Walking a Minibinder Across the LpdD-like Domain of Clostridium

Target, an LpdD-like chaperone-like domain-containing protein from Clostridium: MIKIEKSTEDLKVTFIVVKMGNDMNISILGGDKPHIGAIALAVPREHFSENEKTSVSVSLLTVTGQKEDEIVMPVAKKISTSFNSSVVVSCGIHKDNITLKEIRTFVDLVNKATEEFIDKFKGLWDKLIS
Starting binder, a minibinder of 85 residues: RRKGRRAYARRIGPGNLYEVVLKVGGMEFVEPVPATSLDELIDAAADALLDLFEDSFGDEAKERLSREKLKEILEEYADELEAAL

Computed backbone of the complex, before any changes:
């Protein structure tokens, strides 16, 4: 599996990627009681023109109906678009008495982990092989 | 820092099961492997990590990486790996 952690002083998000051939199953964990609050499936659509951007269909399942739905859909869409792959994203972030500021912080950490997953593959081979 | 990578292992539960971690930049590539010796740990980790890289990066991994190359990389961290045994 591939693991990415992003944190502040008090808050941590863990991004876990399990490859399933070209497809991905991604778990996003945060806070003090990991669980599953929402799941998104993103599936790429075919294009007939080289100039068309990849588009994706996104399906959502919610367990709690809270902020995780706002997290899983953009993440699944972005990763599916970037890799032209089917992507399942599950997310469960829990903290007792969570504030709006803390919710925004978790979302920012998730976005940073997503961007790091997508962008830093460009330097991977030089760091690994050299 | 100079190599941009690090490797180590840790025991996961009672018995001969280990988690091998290869950190490259900001990413960790993590595989559970069974082992009873350093040589077995390195062999099993190289196989598991090669599969992970090929699954993750497809033909690019197949062109740039081999089981033998991963063993060479892991052998650079033999002391850190052995510490878990």
């Amino acid at each position: 599996m591939i693991k990415i952690e992003k944190s502040t002083e008090d808050l941590k998000v863990t991004f876990i990627v399990v490859k399933m051939g070209n497809d991905m199953n991604i778990s996003i964990l945060g806070g003090d009681k990991p669980h599953i609050g929402a799941i998104a499936l993103a599936v790429p659509r075919e294009h007939f023109s080289e100039n068309e951007k990849t588009s994706v269909s996104v399906s959502l399942l919610t367990v709690t109906g809270q902020k995780e739905d706002e997290i899983v859909m953009p993440v699944a869409k972005k990763i599916s678009t970037s890799f032209n792959s089917s992507v399942v994203v599950s997310c469960g972030i829990h903290k007792d008495n969570i504030t709006l500021k803390e919710i925004r912080t978790f979302v920012d950490l998730v976005n940073k982990a997503t961007e790091e997953f997508i962008d830093k593959f460009k330097g991977l081979w030089d760091k690994l092989i050299s | 820092r100079r190599k941009g990578r690090r490797a180590y292992a840790r025991r996961i539960g009672p018995g001969n099961l280990y988690e091998v971690v290869l950190k490259v930049g900001g990413m960790e590539f993590v595989e559970p492997v069974p082992a009873t010796s350093l040589d077995e740990l390195i062999d099993a980790a190289a196989d598991a990590l090669l599969d992970l890289f090929e699954d993750s990066f497809g033909d690019e991994a197949k062109e740039r990486l081999s089981r033998e190359k991963l063993k060479e990389i892991l052998e650079e961290y033999a002391d850190e790996l052995e510490a878990a045994l």

The site on the target has two main parts. One is the first strand, M1 to K6, whose edge is open to pairing with a strand of the binder. The other is a helical surface near the end of the chain, where L124, W125, L128 and I129 offer greasy and aromatic side chains. F117 and F121 add more hydrophobic surface, while E116 and several lysines, among them K3, K6, K19 and K127, bring charge.

The starting binder lays its third strand (M27 to E31) along the target's first strand, with backbone hydrogen bonds from E28 to K3 and from V30 to M1. Its helices cover the target's helical surface: F53, F57, E60, A61 and R64 gather around W125, and I73 rests on L128. On strand 1, R5 hydrogen-bonds to the backbone of L128.

All structures and binding outcomes here are computed, not measured. Each variant is compared with the working design, the best so far, and replaces it only if predicted to bind better.

1. With I73→S, the hold of the binder on the target is predicted to loosen. Residue 73 sits on the binder's helix 3, where isoleucine packs against the target's L128. The serine variant gives no complex that can be modelled with confidence, so its contacts can't be read. A small polar side chain probably makes a poor partner for a leucine. The working design stays as it was.

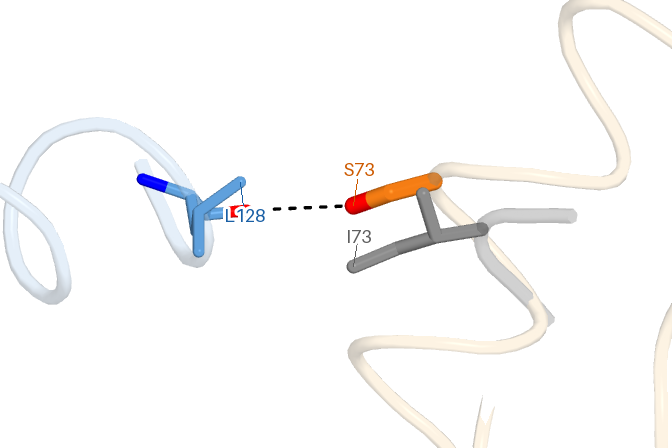
I73→S on the binder beside the target's L128, with the old side chain in gray, the new one in orange and the target in blue. The close-ups each come from a single predicted structure, whose polar contacts are dashed; only those that persist from model to model count as bonds in the text.

2. The V30→F/L52→Y variant is built from the working design. Toward the target, it is predicted to be the weaker binder. Position 30 is on strand 3 and position 52 on helix 1, and both touch the target's M1. F30 keeps its backbone hydrogen bond to M1 and also reaches K3, and Y52 still packs on M1. The contacts therefore don't explain the loss, and the two mutations can't be separated. Neither is kept.

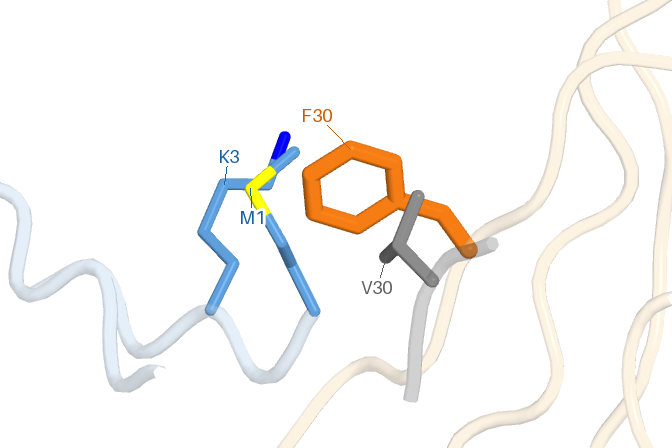
V30→F on the binder, with the target's M1 and K3.

3. With G26→E/A61→K, this binder is predicted to grip the target about the same. G26, in the loop before strand 3, barely meets the target. E26 forms a salt bridge with the target's K6 but also lies near E116, which is acidic too. On helix 2, A61 packs on W125, whereas K61 has no lasting contact. Perhaps the new attraction is offset by the like charge and the lost packing. The working design is unchanged.

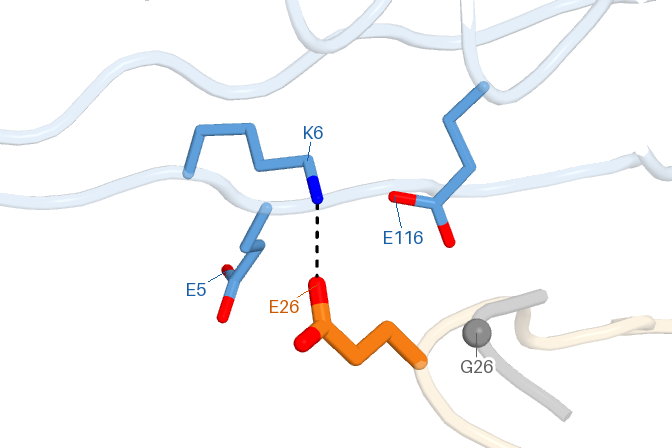
G26→E on the binder, with the target's E5, K6 and E116.

4. With K69→A, the predicted hold of the binder on the target is unchanged. K69 is on helix 3 and packs on the target's I129. Alanine is too short to keep that contact, though F53 now reaches L124 as well. The lysine's contact seems to contribute little, perhaps because it lies at the margin of the hydrophobic surface. The mutation is not carried forward.

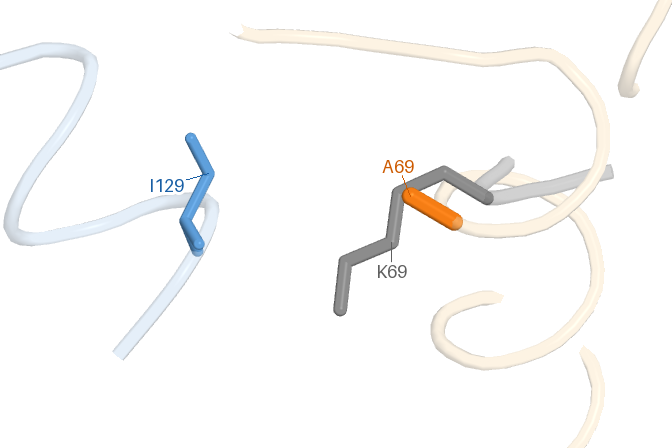
K69→A on the binder, with the target's I129.

5. The E28→V/L65→F variant starts from the working design. Toward the target, it is predicted to be by far the weaker binder. E28 pairs with the target's K3 through its backbone on strand 3, and L65, in a loop, packs on W125 and L128. The model of this variant is too uncertain to show what becomes of either contact. Nor can the large loss be assigned to one mutation. Both are dropped.

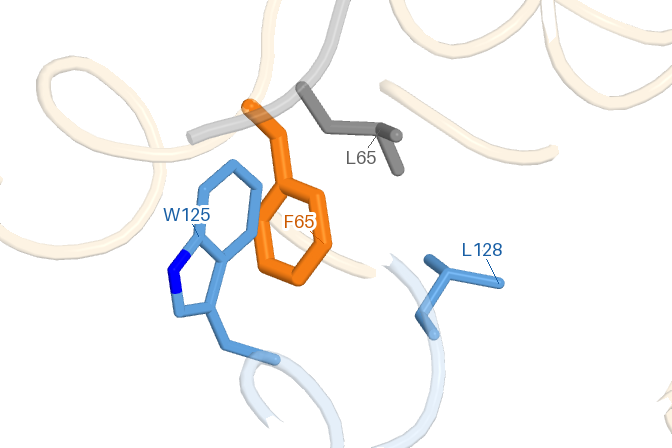
L65→F on the binder, with the target's W125 and L128.

6. With G4→N, this binder is predicted to grip the target about as well as before. G4 lies in a loop near the start of the binder and only brushes the target's K127. N4 packs on that lysine, while K69 lets go of I129. One modest contact at the edge appears to be traded for another. The working design stays in place.

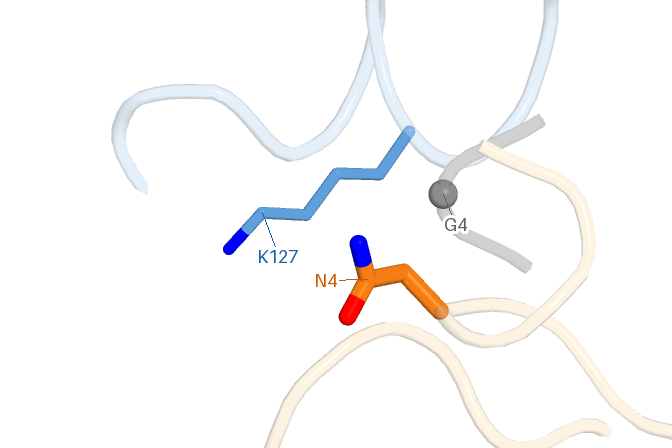
G4→N on the binder, with the target's K127.

7. With E60→W, the hold of the binder on the target is predicted to loosen. E60, on helix 2, both packs on the target's W125 and hydrogen-bonds to it. W60 still packs there, but the hydrogen bond is gone. A likely reading is that extra aromatic surface doesn't make up for the lost polar contact. The glutamate remains in the working design.

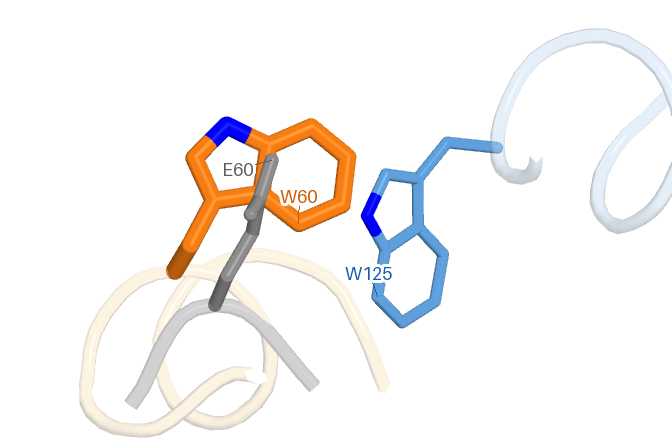
E60→W on the binder, with the target's W125.

8. The M27→E variant is made from the working design. Toward the target, it is predicted to be the weaker binder. M27, on strand 3, reaches into a greasy patch formed by the target's I2, I4, F117 and F121. No trustworthy complex is modelled for E27, so its own contacts remain unknown. Still, a negative charge is likely to be unwelcome among such hydrophobic side chains. Methionine is retained.

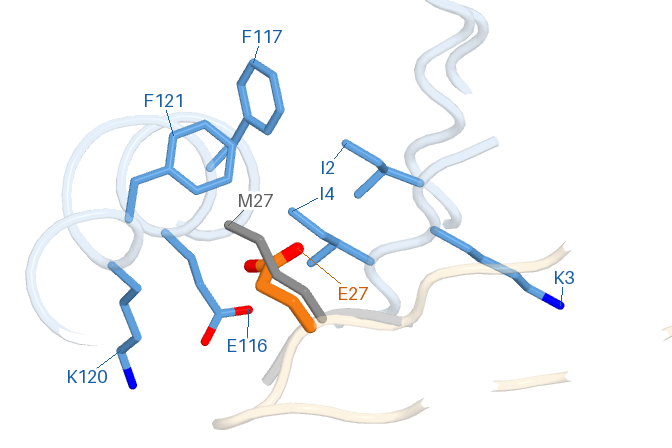
M27→E on the binder, laid onto the earlier design's pose, with the target's I2, K3, I4, E116, F117, K120 and F121.

9. With D55→E/S56→A, this binder is predicted to grip the target about the same. Both positions are on helix 1, near the target's K19. E55 brushes K19 just as D55 does. S56 packs on K19, but A56 only grazes I2 and K120. Elsewhere, F57 gains K120 and M27 loses F117. With small losses and gains on both sides, little seems to change overall. The working design does not move.

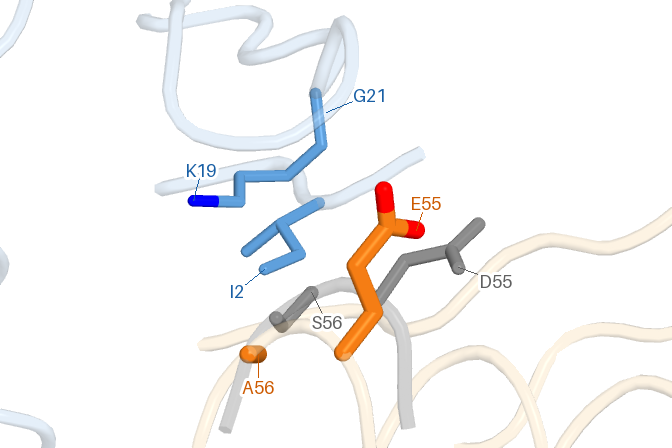
S56→A and D55→E on the binder, with the target's I2, K19 and G21.

10. With D55→N/R64→K, the predicted hold of the binder on the target is unchanged. N55 still makes only light contact, now with the target's G21 as well as K19. On helix 2, R64 packs on W125, and K64 does the same while also reaching I129. Lysine, like arginine, is long and positively charged, which probably lets it fill the same role. Neither mutation is adopted.

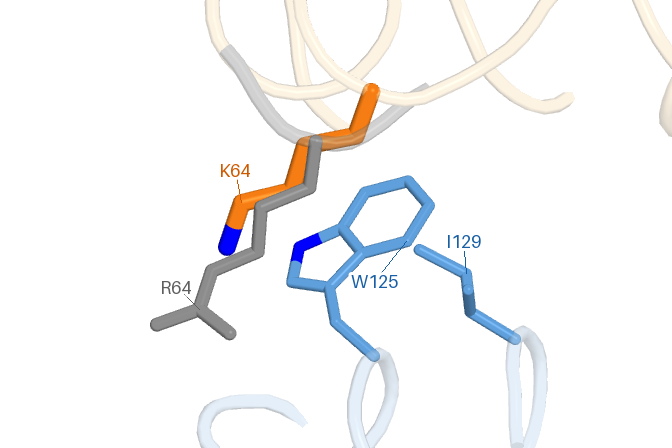
R64→K on the binder, with the target's W125 and I129.

11. The E60→N/I73→V variant again builds on the working design. Toward the target, it is predicted to be the weaker binder. N60 has no lasting contact with the target, so both the packing and the hydrogen bond to W125 are lost. V73, shorter than isoleucine, barely meets L128. Either loss could weaken binding, and this pair can't say which matters more. Both original residues stay.

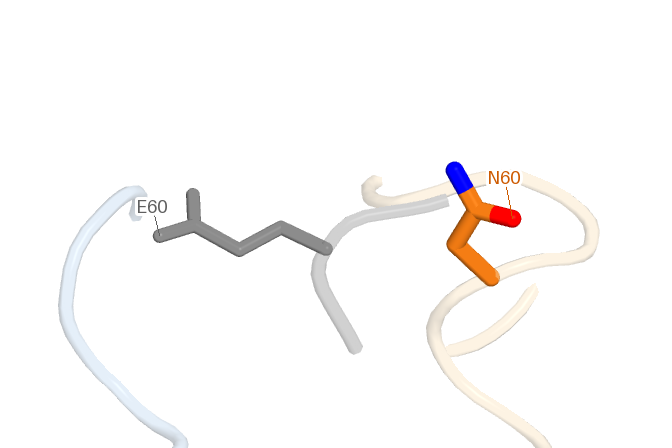
E60→N, with the old binder laid onto the new pose and no target residue close enough to be drawn.

12. With K3→D on the binder, the grip on the target is predicted to be about the same. The binder's K3 sits in a loop near its start and barely reaches the target's S130. D3 has no lasting contact at all, and M27 no longer touches F121. The likely reason for so small an effect is that the lysine has little contact to lose. The working design is kept.

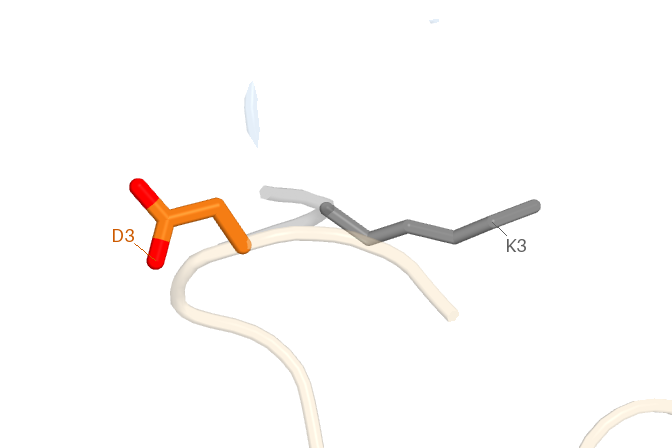
K3→D on the binder, with the old binder laid onto the new pose and no target residue close enough to be drawn.

13. With K3→N/L52→F, the hold of the binder on the target is predicted to loosen. The binder's N3 gains a hydrogen bond to the backbone of S130 and packs on it. On helix 1, F52 leaves M1 for I2 and K19. V24 also loses L128, and K69 loses I129. The larger ring at 52 may disturb the fit, but the paired mutation leaves that unproven. The variant is set aside.

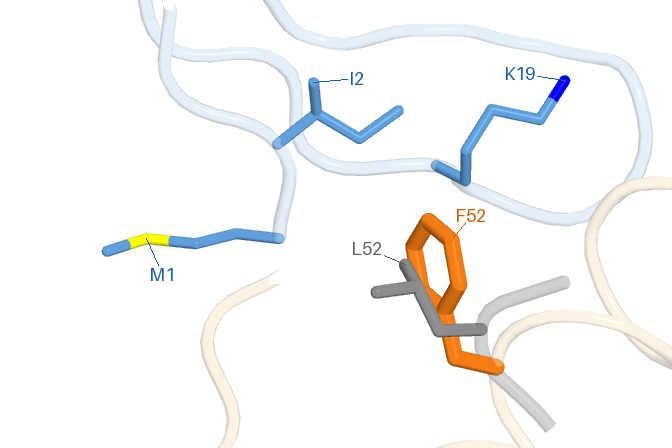
L52→F on the binder, with the target's M1, I2 and K19.

14. The D55→S/F57→Y variant comes from the same working design. Toward the target, it is predicted to be the stronger binder. On helix 1, S55 makes only light contact with K19 and G21. Y57 keeps the packing of F57 on F121, L124 and W125, and adds a hydrogen bond to the backbone of F121. That extra polar contact on an aromatic ring is a plausible source of the gain, though the two mutations aren't tested apart. This variant becomes the working design.

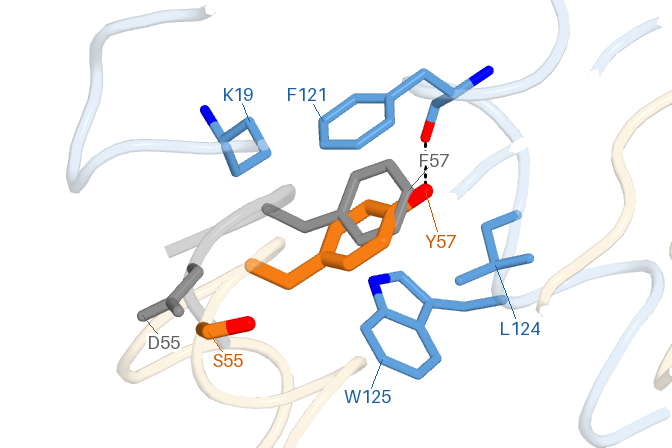
F57→Y and D55→S on the binder, with the target's K19, F121, L124 and W125.

15. With E28→M, this binder is predicted to grip the target better. In the new working design, E28 forms a salt bridge with the target's K3 but sits close to the acidic E5. M28 gives up the salt bridge, keeps the backbone hydrogen bond to K3, and packs on both K3 and E5. Relief from the like charge of E5 may outweigh the lost salt bridge. The mutation is carried forward.

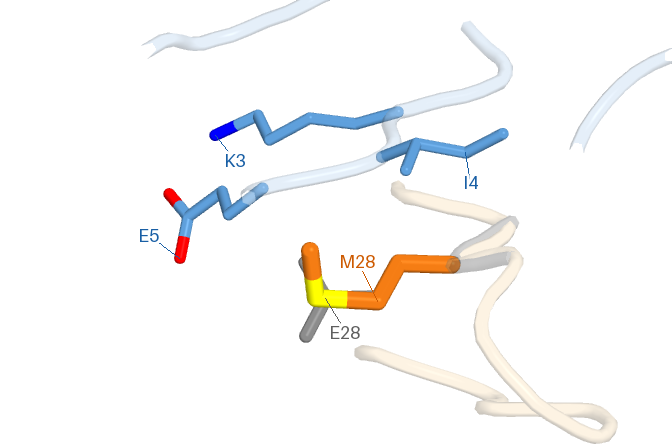
E28→M on the binder, with the target's K3, I4 and E5.

16. With G26→K/V30→E, the hold of the binder on the target is predicted to tighten. K26 packs on the target's E116, replacing a backbone hydrogen bond from G26. E30 keeps its backbone hydrogen bond to M1 and adds a salt bridge with K3. M27 shifts as well, losing I2, K120 and F121 while gaining E116 and L124. Both new side chains sit near opposite charges, which probably helps, but their shares can't be separated. This variant becomes the working design.

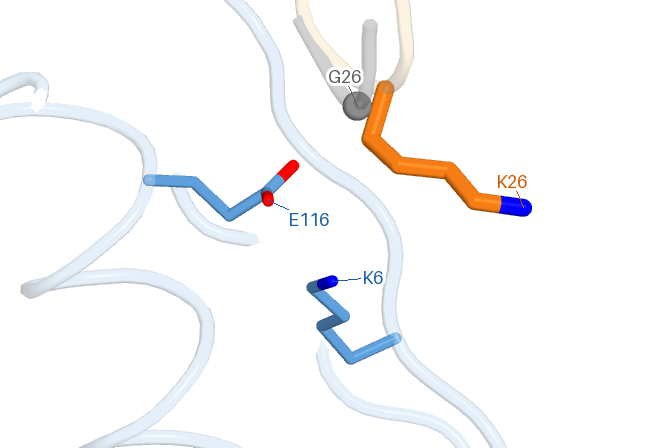
G26→K on the binder, with the target's K6 and E116.

The last variant is the best design overall, and it is predicted to bind far better than the starting binder. It carries G26→K, E28→M, V30→E, D55→S and F57→Y, and its interface is modelled with confidence.

Final binder: RRKGRRAYARRIGPGNLYEVVLKVGKMMFEEPVPATSLDELIDAAADALLDLFESSYGDEAKERLSREKLKEILEEYADELEAAL

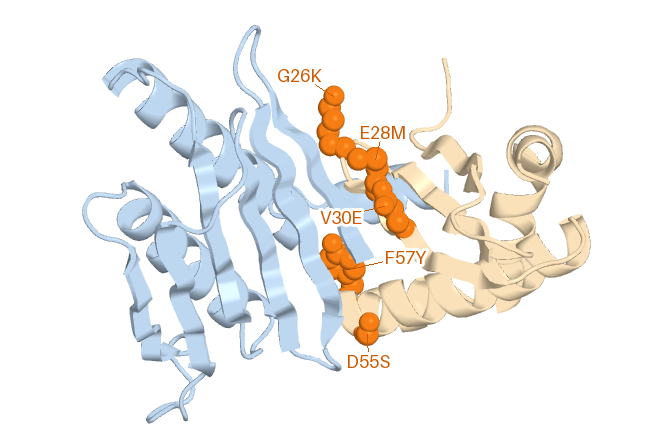
The whole final complex, with the target in pale blue, the binder in pale orange and the side chains that differ from the start as orange spheres.

What does this target want from a binder? The predictions favor a strand laid along the target's first strand, with helices covering L124, W125 and L128.

On the binder's strand 3, they favor uncharged methionine at 27, where glutamate is predicted to be worse, and at 28, close to the target's E5. Valine at 28 fails only alongside L65→F, so its own effect is unknown. Charge helps most plausibly where it meets its opposite: lysine at 26 near E116, and glutamate at 30 near the target's K3. Those two arrive together, so the credit is shared. Glutamate at 26, tried with A61→K, brings no predicted gain.

On the helices, position 73 needs a greasy side chain large enough to reach L128. Serine is predicted to be worse, and so is valine, though only together with E60→N. Glutamate suits position 60 beside W125 better than tryptophan does, and probably better than asparagine. Tyrosine at 57 joins aromatic packing to a hydrogen bond, although its gain comes with D55→S. Leucine looks safest at 52, since both aromatic replacements fall in weaker pairs.

Positions 4 and 69, at the edge, tolerate the single changes tried, as does position 3 with aspartate. Positions 55, 56 and 64 tolerate theirs in pairs. What to avoid is a charge buried in the greasy patch, a like charge facing E5, and the loss of contact with W125 or L128.